# Redesigning a minibinder against a Methanocella hydrogenase maturation factor

The target was subunit D (maturation factor) of the coenzyme F420-nonreducing hydrogenase from Methanocella.

Target sequence: MKNIKVLGIGNILVGDDGFGPRVLEELQTREIPENVELIDAGVGGMAILSWIEDADKIIIIDSVQTGNEPVGTIYRFTDKEMPPSDMFMLSLHDLNLVDTINIGRVVQKMPDEIIIYGVEVVRLAEFTKEMSPEVEAAVKEVADLVIEEIKNS

Starting binder sequence: SEYRRALRRLAEKHARYIEAIEGEDLPERELELTLKAAEYFRERGMEKPTPEMVEELRRRLAKKRQ

Predicted starting complex, target first:
């Protein structure tokens, strides 16, 4: 049975950037198989590679700010479909997720499957858990998608 | 914290990787990514990769771009 890790990236106290942790909270209310581990990865960075290396499948939940789609738009990528890192800002933190994954492929063994769910965000206000209504609505939707991803593994 | 420990472990792994590739003719993109990671760790106060390792990576990347 595959070892699956679901990583929520973001800061729950920075408005829409709390999306990842909020989806993890929603998933904790659901029936989750024993082969699945839910991980609050904080603001991410290189540390996520530690969790990625020893998993068979990784599901990453993060926010994205492209400015090209409506707020709350849900993206799904695999590591094989990822856009160029300078064209698409996955993760609002100081080392973007695309670069992090590419570094991992250079320096370590990587899982066969890495799937990323992103949501288009706009509200990055500090010291609040309040998210845009569109981003808030996406929490349950992405949780449903993650559950289906786990079942199809 | 677990985050800081994970980060330190990865910095040390990255340093070992740099030592292992000494003298190899790596593609420009791989050198660039390796340098990005090394700089990331230095900015966060990790003892490894060392300043000498970072400078060597910079030198190799510059030569590749000539």
């Amino acid at each position: 049975m595959k070892n699956i890790k679901v990583l929520g990236i973001g800061n729950i106290l920075v408005g829409d950037d709390g999306f990842g942790p909020r989806v993890l909270e929603e998933l904790q209310t659901r029936e989750i198989p024993e082969n699945v581990e839910l991980i609050d990865a904080g603001v991410g960075g290189m540390a996520i590679l530690s969790w990625i290396e020893d998993a068979d499948k990784i599901i990453i939940i993060d926010s994205v700010q492209t400015g090209n789609e409506p707020v709350g738009t849900i993206y799904r990528f695999t590591d094989k479909e990822m856009p160029p890192s300078d064209m698409f800002m996955l993760s609002l933190h100081d080392l973007n997720l695309v670069d992090t994954i590419n570094i991992g492929r250079v320096v370590q063994k990587m899982p066969d499957e890495i799937i990323i769910y992103g949501v288009e965000v706009v509200r990055l206000a500090e010291f609040t858990k309040e998210m845009s209504p569109e981003v808030e609505a996406a929490v349950k939707e992405v949780a449903d998608l993650v559950i289906e991803e786990i079942k199809n593994s | 914290s677990e985050y800081r420990r994970a980060l330190r472990r990865l910095a040390e792994k990255h340093a070992r990787y740099i030592e292992a590739i000494e003298g190899e003719d790596l593609p420009e993109r791989e050198l660039e990514l390796t340098l990005k990671a090394a700089e990331y760790f230095r900015e966060r106060g990790m003892e490894k990769p060392t300043p000498e390792m970072v400078e060597e990576l910079r030198r190799r990347l510059a030569k590749k771009r000539q």

No experiments stand behind these structures or binding outcomes; all were computed predictions.

## Leu10Ala

The Leu10Ala variant was predicted to be a far better binder than the starting baseline. In the binder's first helix, Leu10 had rested against target Ala47 and Leu49. With alanine there, the pose shifted, and the backbones of binder Ala10 and Ala6 hydrogen-bonded to target Ser50. Binder Ala6 also met target Trp51, and binder Tyr3 reached target Ala41. The leucine had probably kept the helix from seating closely. This design became the baseline.

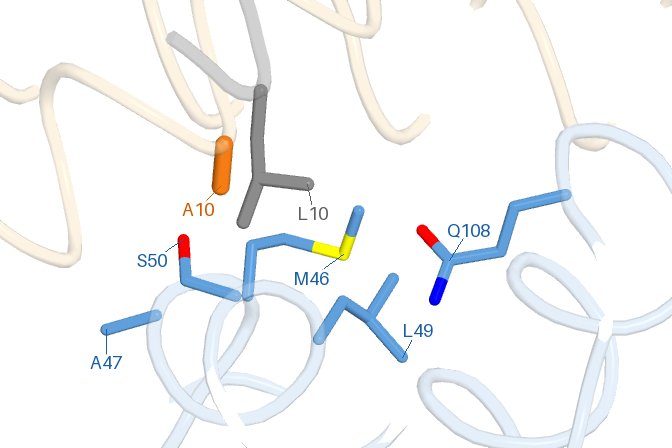
Leu10Ala, with the old side chain in gray, the new one in orange, and target residues including Ala47, Leu49 and Ser50 in blue. Throughout, dashed lines are the polar contacts of just the one model drawn; some don't hold up in repeat predictions, and the text doesn't count them.

## Tyr3Ala

Tyr3Ala greatly weakened predicted affinity. Near the start of the first helix, the tyrosine had lain along the target's Ala41 to Gly44 loop and against Ala47, hydrogen-bonding to the Gly44 backbone. With alanine, no reliable pose emerged. Glycine-rich loops expose their backbone to flat rings and polar groups, and alanine offers neither.

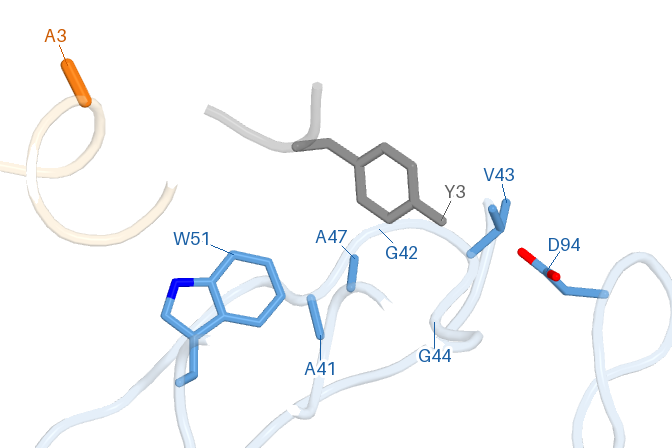
Tyr3Ala laid onto the earlier pose, beside target Ala41 to Gly44 and Ala47.

## His14Leu, Ala62Glu and Arg65Gln

After His14Leu, Ala62Glu and Arg65Gln, modelled binding moved neither clearly up nor down. In the first helix, leucine settled against target Val107, which histidine had only grazed. Binder positions 62 and 65, in the third helix, had no lasting target contact before or after. The added hydrophobic contact brought no evident net gain, and the baseline stayed.

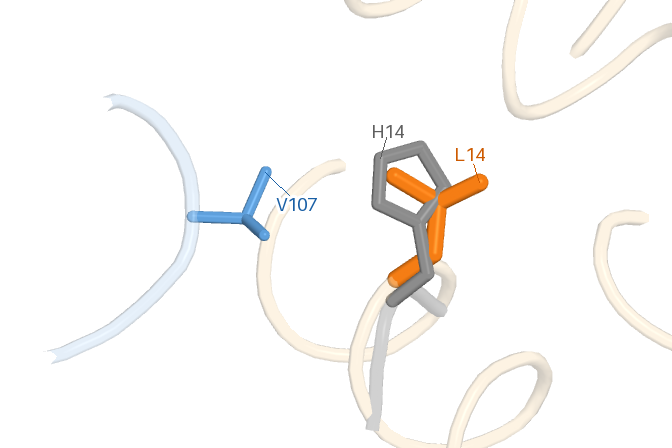
His14Leu beside target Val107.

## Ile21Val

According to the model, Ile21Val probably impaired recognition of the target severely. This first-helix isoleucine had made no steady contact with the target, yet the variant could not be placed with confidence. The contacts did not explain this, although the missing methyl group may have loosened the binder's own core.

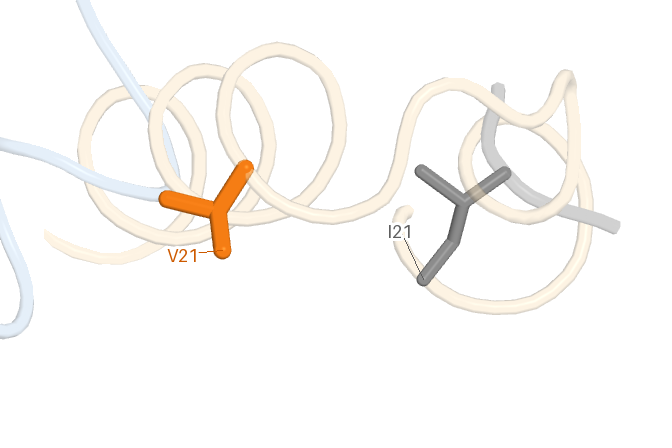
Ile21Val laid onto the earlier pose, with no target residue near enough to draw.

## Arg8Glu

The binder with Arg8Glu was expected to bind far less avidly than the baseline. Neither side chain at this first-helix position engaged the target consistently, so direct contacts offered no explanation. Reversing the charge might have disturbed the helix or created longer-range repulsion with the acidic target.

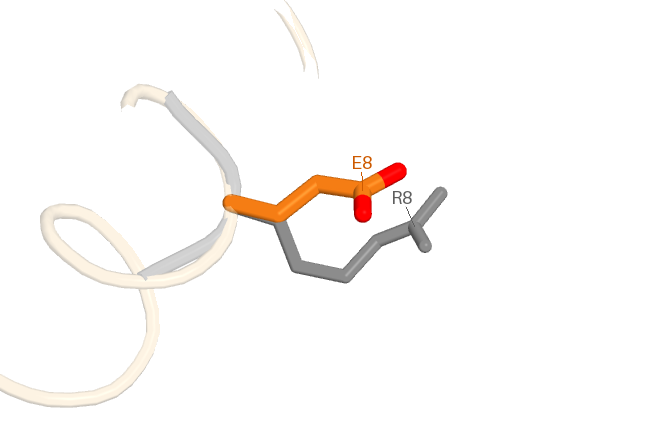
Arg8Glu, with the old binder laid onto the new pose and no target residue in drawing range.

## Ala6Ser

The Ala6Ser form gripped the target much less tightly in the prediction. Binder Ala6 had nestled against target Trp51, with its backbone hydrogen-bonded to Ser50, and serine kept neither interaction. The pose shifted, separating binder Tyr3, Ala10 and Ala37 from target Ala41, Ser50 and Met46, respectively. A hydroxyl is costly to bury without a partner, and this snug site apparently needed something both small and nonpolar.

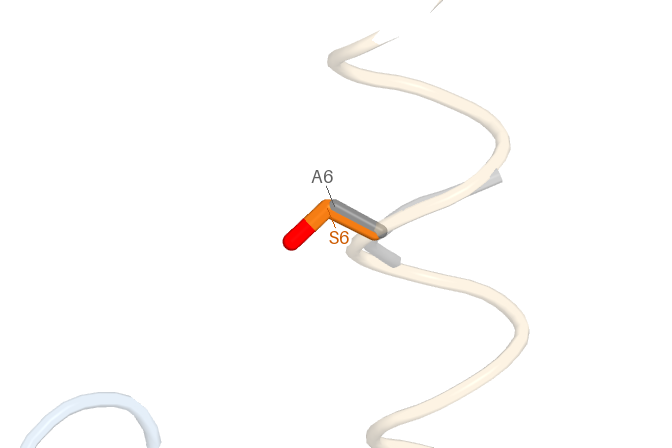
Ala6Ser, with the old binder laid onto the new pose and no target residue close enough to show.

## Ala6Ile

The Ala6Ile variant was computed to be a far worse binder than the baseline. Alanine's fit against target Ser50 and Trp51 gave way to an uncertain pose. Being nonpolar was evidently not enough: the branched side chain probably needed more room than the site allowed.

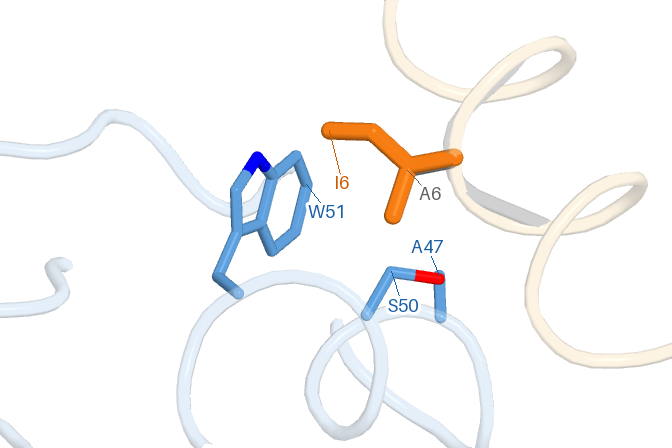
Ala6Ile laid onto the earlier pose, near target Ala47, Ser50 and Trp51.

## Leu33Phe

Leu33Phe lowered predicted affinity. In the binder's second helix, leucine had leaned on Asn102 and Ile103 of a target helix. Phenylalanine kept Ile103 but exchanged Asn102 for Val106. The contact remained hydrophobic, so the rigid ring may simply have matched the surface less well.

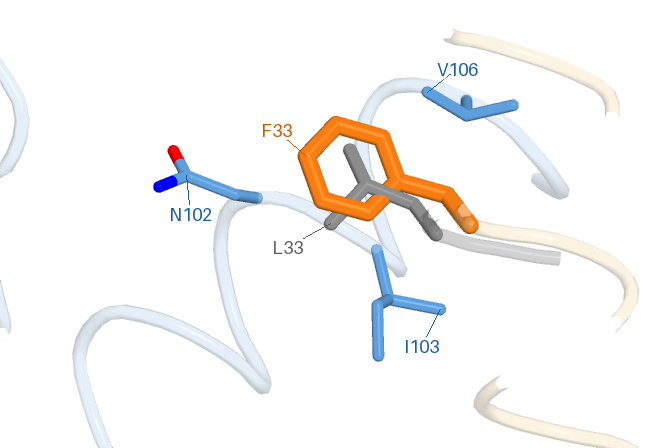
Leu33Phe with target Asn102, Ile103 and Val106.

## Tyr40Lys

After Tyr40Lys, modelled binding fell sharply from the baseline. This second-helix tyrosine had covered target Gly45, Met46 and Leu95 and hydrogen-bonded to the Met46 backbone. The lysine design found no dependable pose. A flexible, charged chain was probably a poor substitute for a broad ring on this largely nonpolar patch.

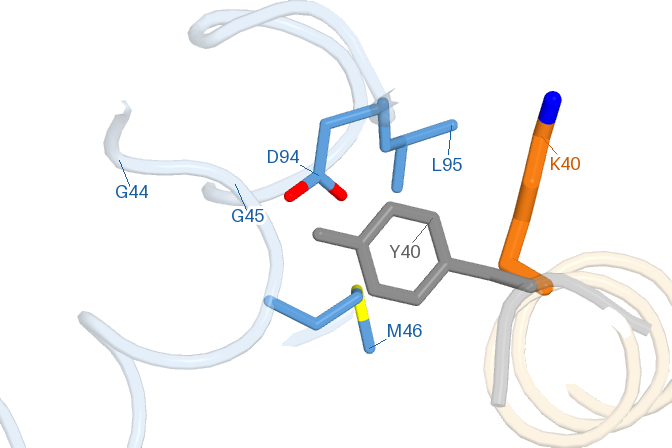
Tyr40Lys among target residues including Gly45, Met46, Asp94 and Leu95.

## Tyr17Lys, Glu30Asp and Leu33Glu

Together, Tyr17Lys, Glu30Asp and Leu33Glu probably did great harm to recognition, according to the model. Binder Tyr17 had contacted target Val106 and Val107, binder Glu30 had touched Val106, and binder Leu33 had met Asn102 and Ile103. No convincing pose remained. Placing charges against this hydrophobic stretch was a plausible cause, but no single replacement could be blamed.

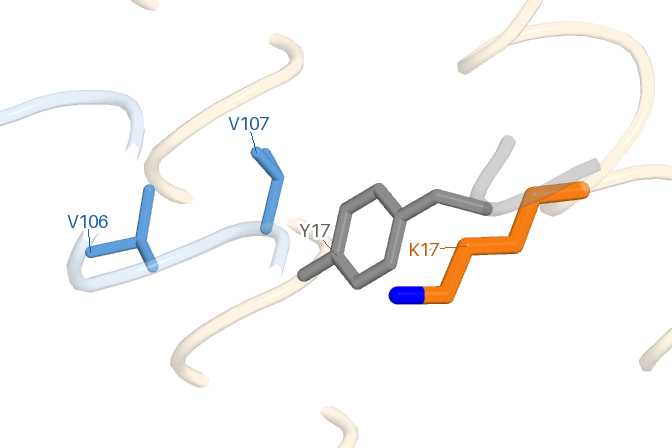
Tyr17Lys beside target Val106 and Val107.

## Ala6Leu, Arg29Leu and Phe41Ile

With Ala6Leu, Arg29Leu and Phe41Ile, the binder was expected to bind much less avidly than the baseline. Its Ala6 had adjoined target Ser50 and Trp51, while in its second helix Arg29 had brushed target Asn102 and Phe41 had pressed against target Met46. The new design could not be positioned reliably. Crowding at position 6 would agree with Ala6Ile, though the other replacements may have contributed.

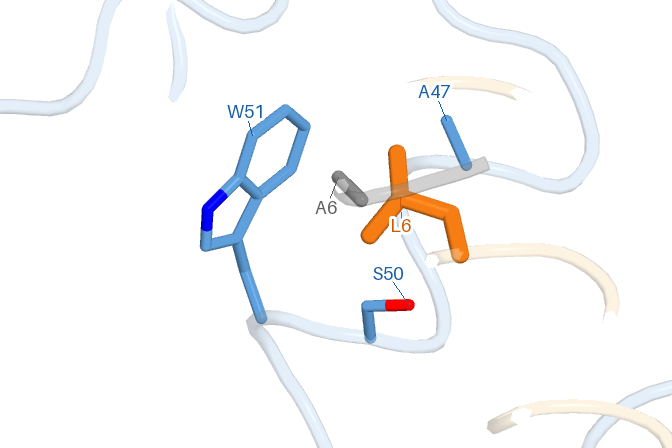
Ala6Leu laid onto the earlier pose, near target Ala47, Ser50 and Trp51.

## His14Tyr

The His14Tyr form was predicted to hold the target far less tightly. Histidine had only skimmed target Val107, whereas tyrosine lay against both Ile103 and Val107. Meanwhile, binder Glu30 lost its contact with target Val106. Since leucine had been tolerated here, the larger ring may have disturbed neighboring packing. More contact at one position need not improve the whole interface.

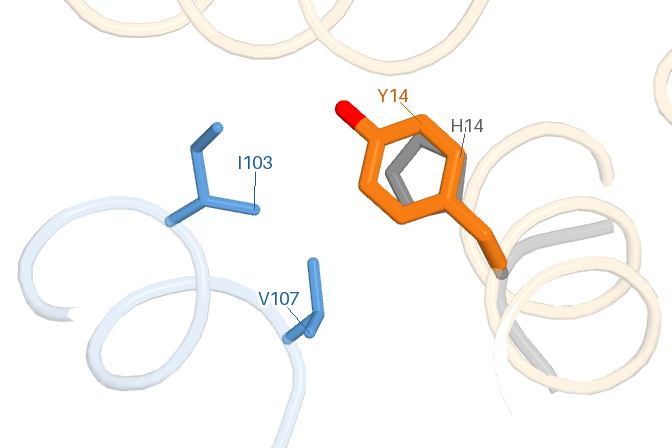
His14Tyr with target Ile103 and Val107.

## Leu33Asn

The Leu33Asn variant was modelled as a much poorer binder than the baseline. Leucine had fitted against target Asn102 and Ile103, but asparagine yielded no trustworthy pose. The side chains are similar in size, which pointed to polarity as the problem. Alongside the milder loss with phenylalanine, this suggested that the position needed hydrophobicity first and a suitable shape second.

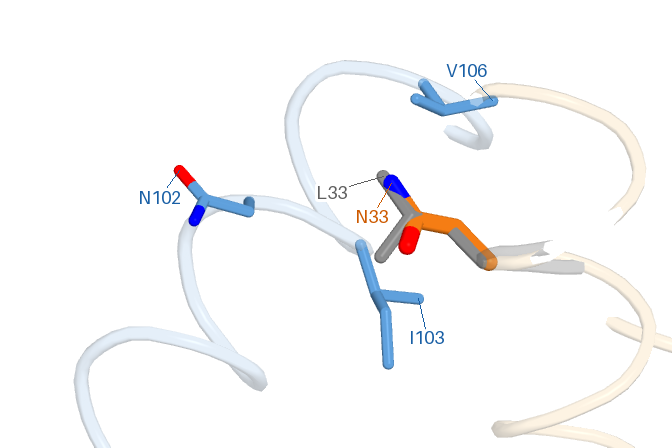
Leu33Asn laid onto the earlier pose, beside target Asn102, Ile103 and Val106.

## Glu2Ile

Glu2Ile reduced computed affinity. At the start of the first helix, glutamate had made marginal contact with target Trp51, and isoleucine made no stable contact. So small a difference hardly explained the result, though glutamate often stabilizes the amino end of a helix.

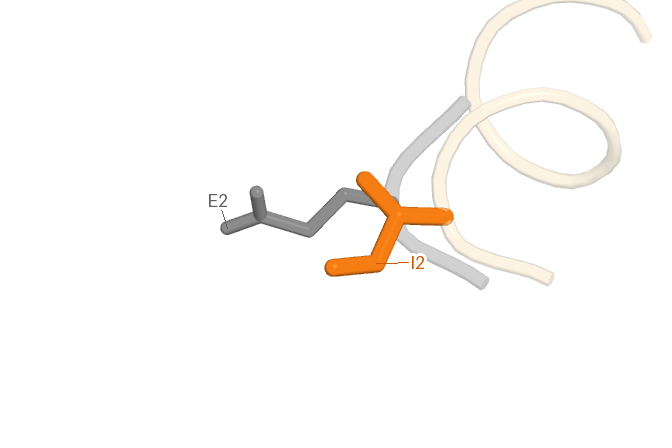
Glu2Ile, with no target residue near enough to draw.

## Lys13Ala, Arg29Gln and Tyr40His

After Lys13Ala, Arg29Gln and Tyr40His, predicted binding moved downward. Binder position 13 lost its salt bridge to target Glu53, and position 29 its faint touch on target Asn102. Binder His40 stayed against target Met46 and Leu95, but left Gly45 and hydrogen-bonded to Asp94 instead of the Met46 backbone.

Elsewhere, target Met46 gained binder Leu7 and lost binder Ala37, and the bond from binder Ala10 to target Ser50 disappeared. Keeping a ring at position 40 may have made the setback milder than with lysine, but the individual effects were not separated.

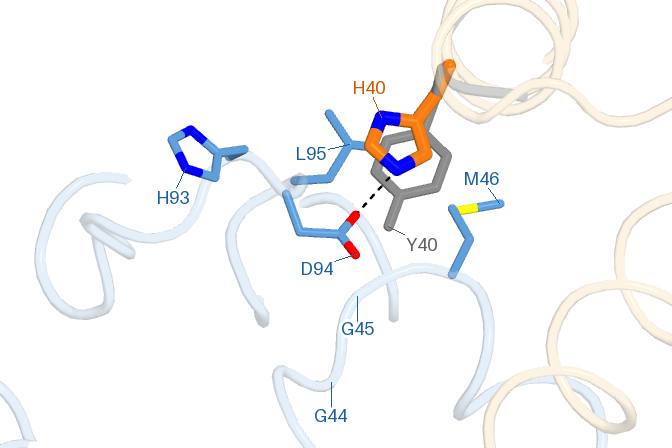
Tyr40His among target residues including Met46, Asp94 and Leu95.

## Thr34Leu, Glu43Asp and Arg65Gln

In the model, Thr34Leu, Glu43Asp and Arg65Gln probably enhanced recognition of the target. In the second helix, threonine had scarcely reached target Val106 and Val107, whereas leucine sat against Val106. Binder positions 43 and 65 had no persistent target contact in either form. Binder Leu7 gained target Met46, while binder Tyr40 lost target Gly45.

Leucine suits both a helix and a valine neighbor, making it a plausible contributor, but it was never tried alone. All three replacements joined Leu10Ala in the new baseline.

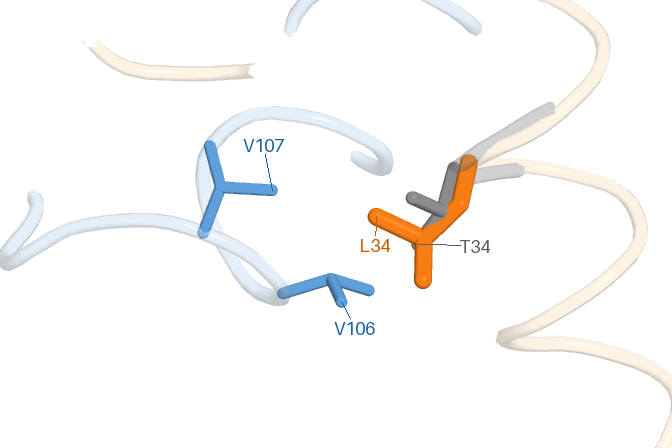
Thr34Leu beside target Val106 and Val107.

## Leu7Tyr, Lys13Asn and Glu30Arg

The binder with Leu7Tyr, Lys13Asn and Glu30Arg was expected to bind far less avidly than the new baseline. Its Leu7 had rested on target Met46 and Ala47, its Lys13 had paired with target Glu53, and its Glu30 had lain against target Val106. The resulting pose was uncertain. Added bulk, removal of the salt-bridging charge and charge reversal were all possible causes.

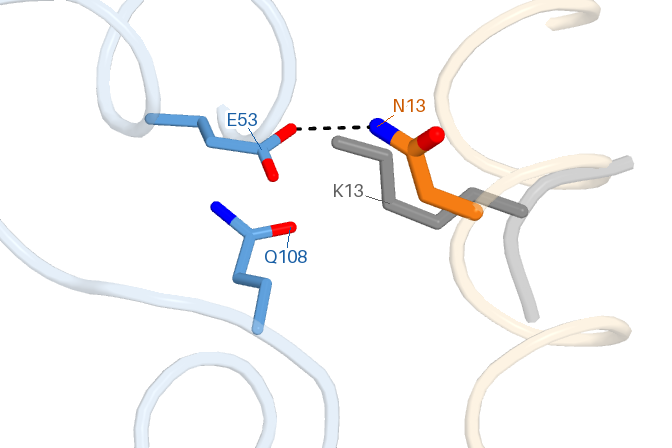
Lys13Asn with target Glu53 and Gln108.

## His14Leu

The His14Leu form was predicted to grip the target about as tightly as the baseline. Histidine had lightly touched target Ile103 and Val107, and leucine grazed only Val107. Binder Leu7 and Ala37 both lost contact with target Met46, at no evident cost. This agreed with the earlier design containing His14Leu, and the replacement was not kept.

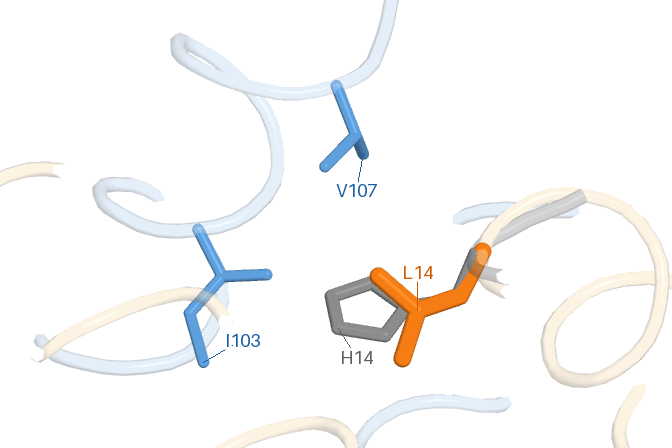
His14Leu beside target Ile103 and Val107.

## The best design: Leu10Ala, Thr34Leu, Glu43Asp and Arg65Gln

The best design carried Leu10Ala, Thr34Leu, Glu43Asp and Arg65Gln. It was predicted to bind far better than the starting binder, with a confidently modelled interface.

Final binder sequence: SEYRRALRRAAEKHARYIEAIEGEDLPERELELLLKAAEYFRDRGMEKPTPEMVEELRRRLAKKQQ

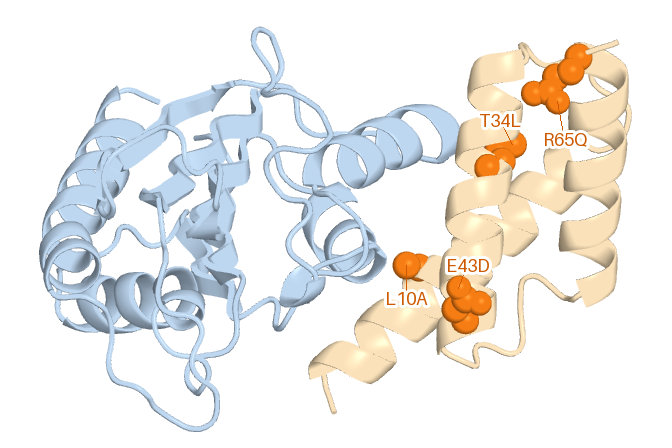
The whole final complex, with the target in pale blue, the binder in pale orange, and side chains that differ from the start as orange spheres.

## What this target wants from a binder

On the binder's first helix, the predictions favored tyrosine at position 3, against the target's Ala41 to Gly44 loop, and alanines at 6 and 10, which apparently let the backbone approach target Ser50. On the second helix, they favored leucine at 33, against target Asn102 and Ile103, and tyrosine at 40, over target Met46 and Leu95.

The favored design also surrounded target Met46 with the nonpolar binder residues Leu7, Ala37 and Phe41, and target Val106 with binder Tyr17, Glu30 and Leu34. Binder Lys13, Lys36 and Arg44 formed salt bridges with target Glu53, Asp99 and Asp94, respectively. None of these binder positions was changed alone, so their individual importance remained uncertain.

The predictions argued against bulk at binder positions 6 and 10, polarity at 6 and 33, phenylalanine at 33, tyrosine at 14, and removing the ring at 3 or 40. They also favored keeping binder Glu2, Arg8 and Ile21: having little or no contact with the target did not make a residue safe to replace.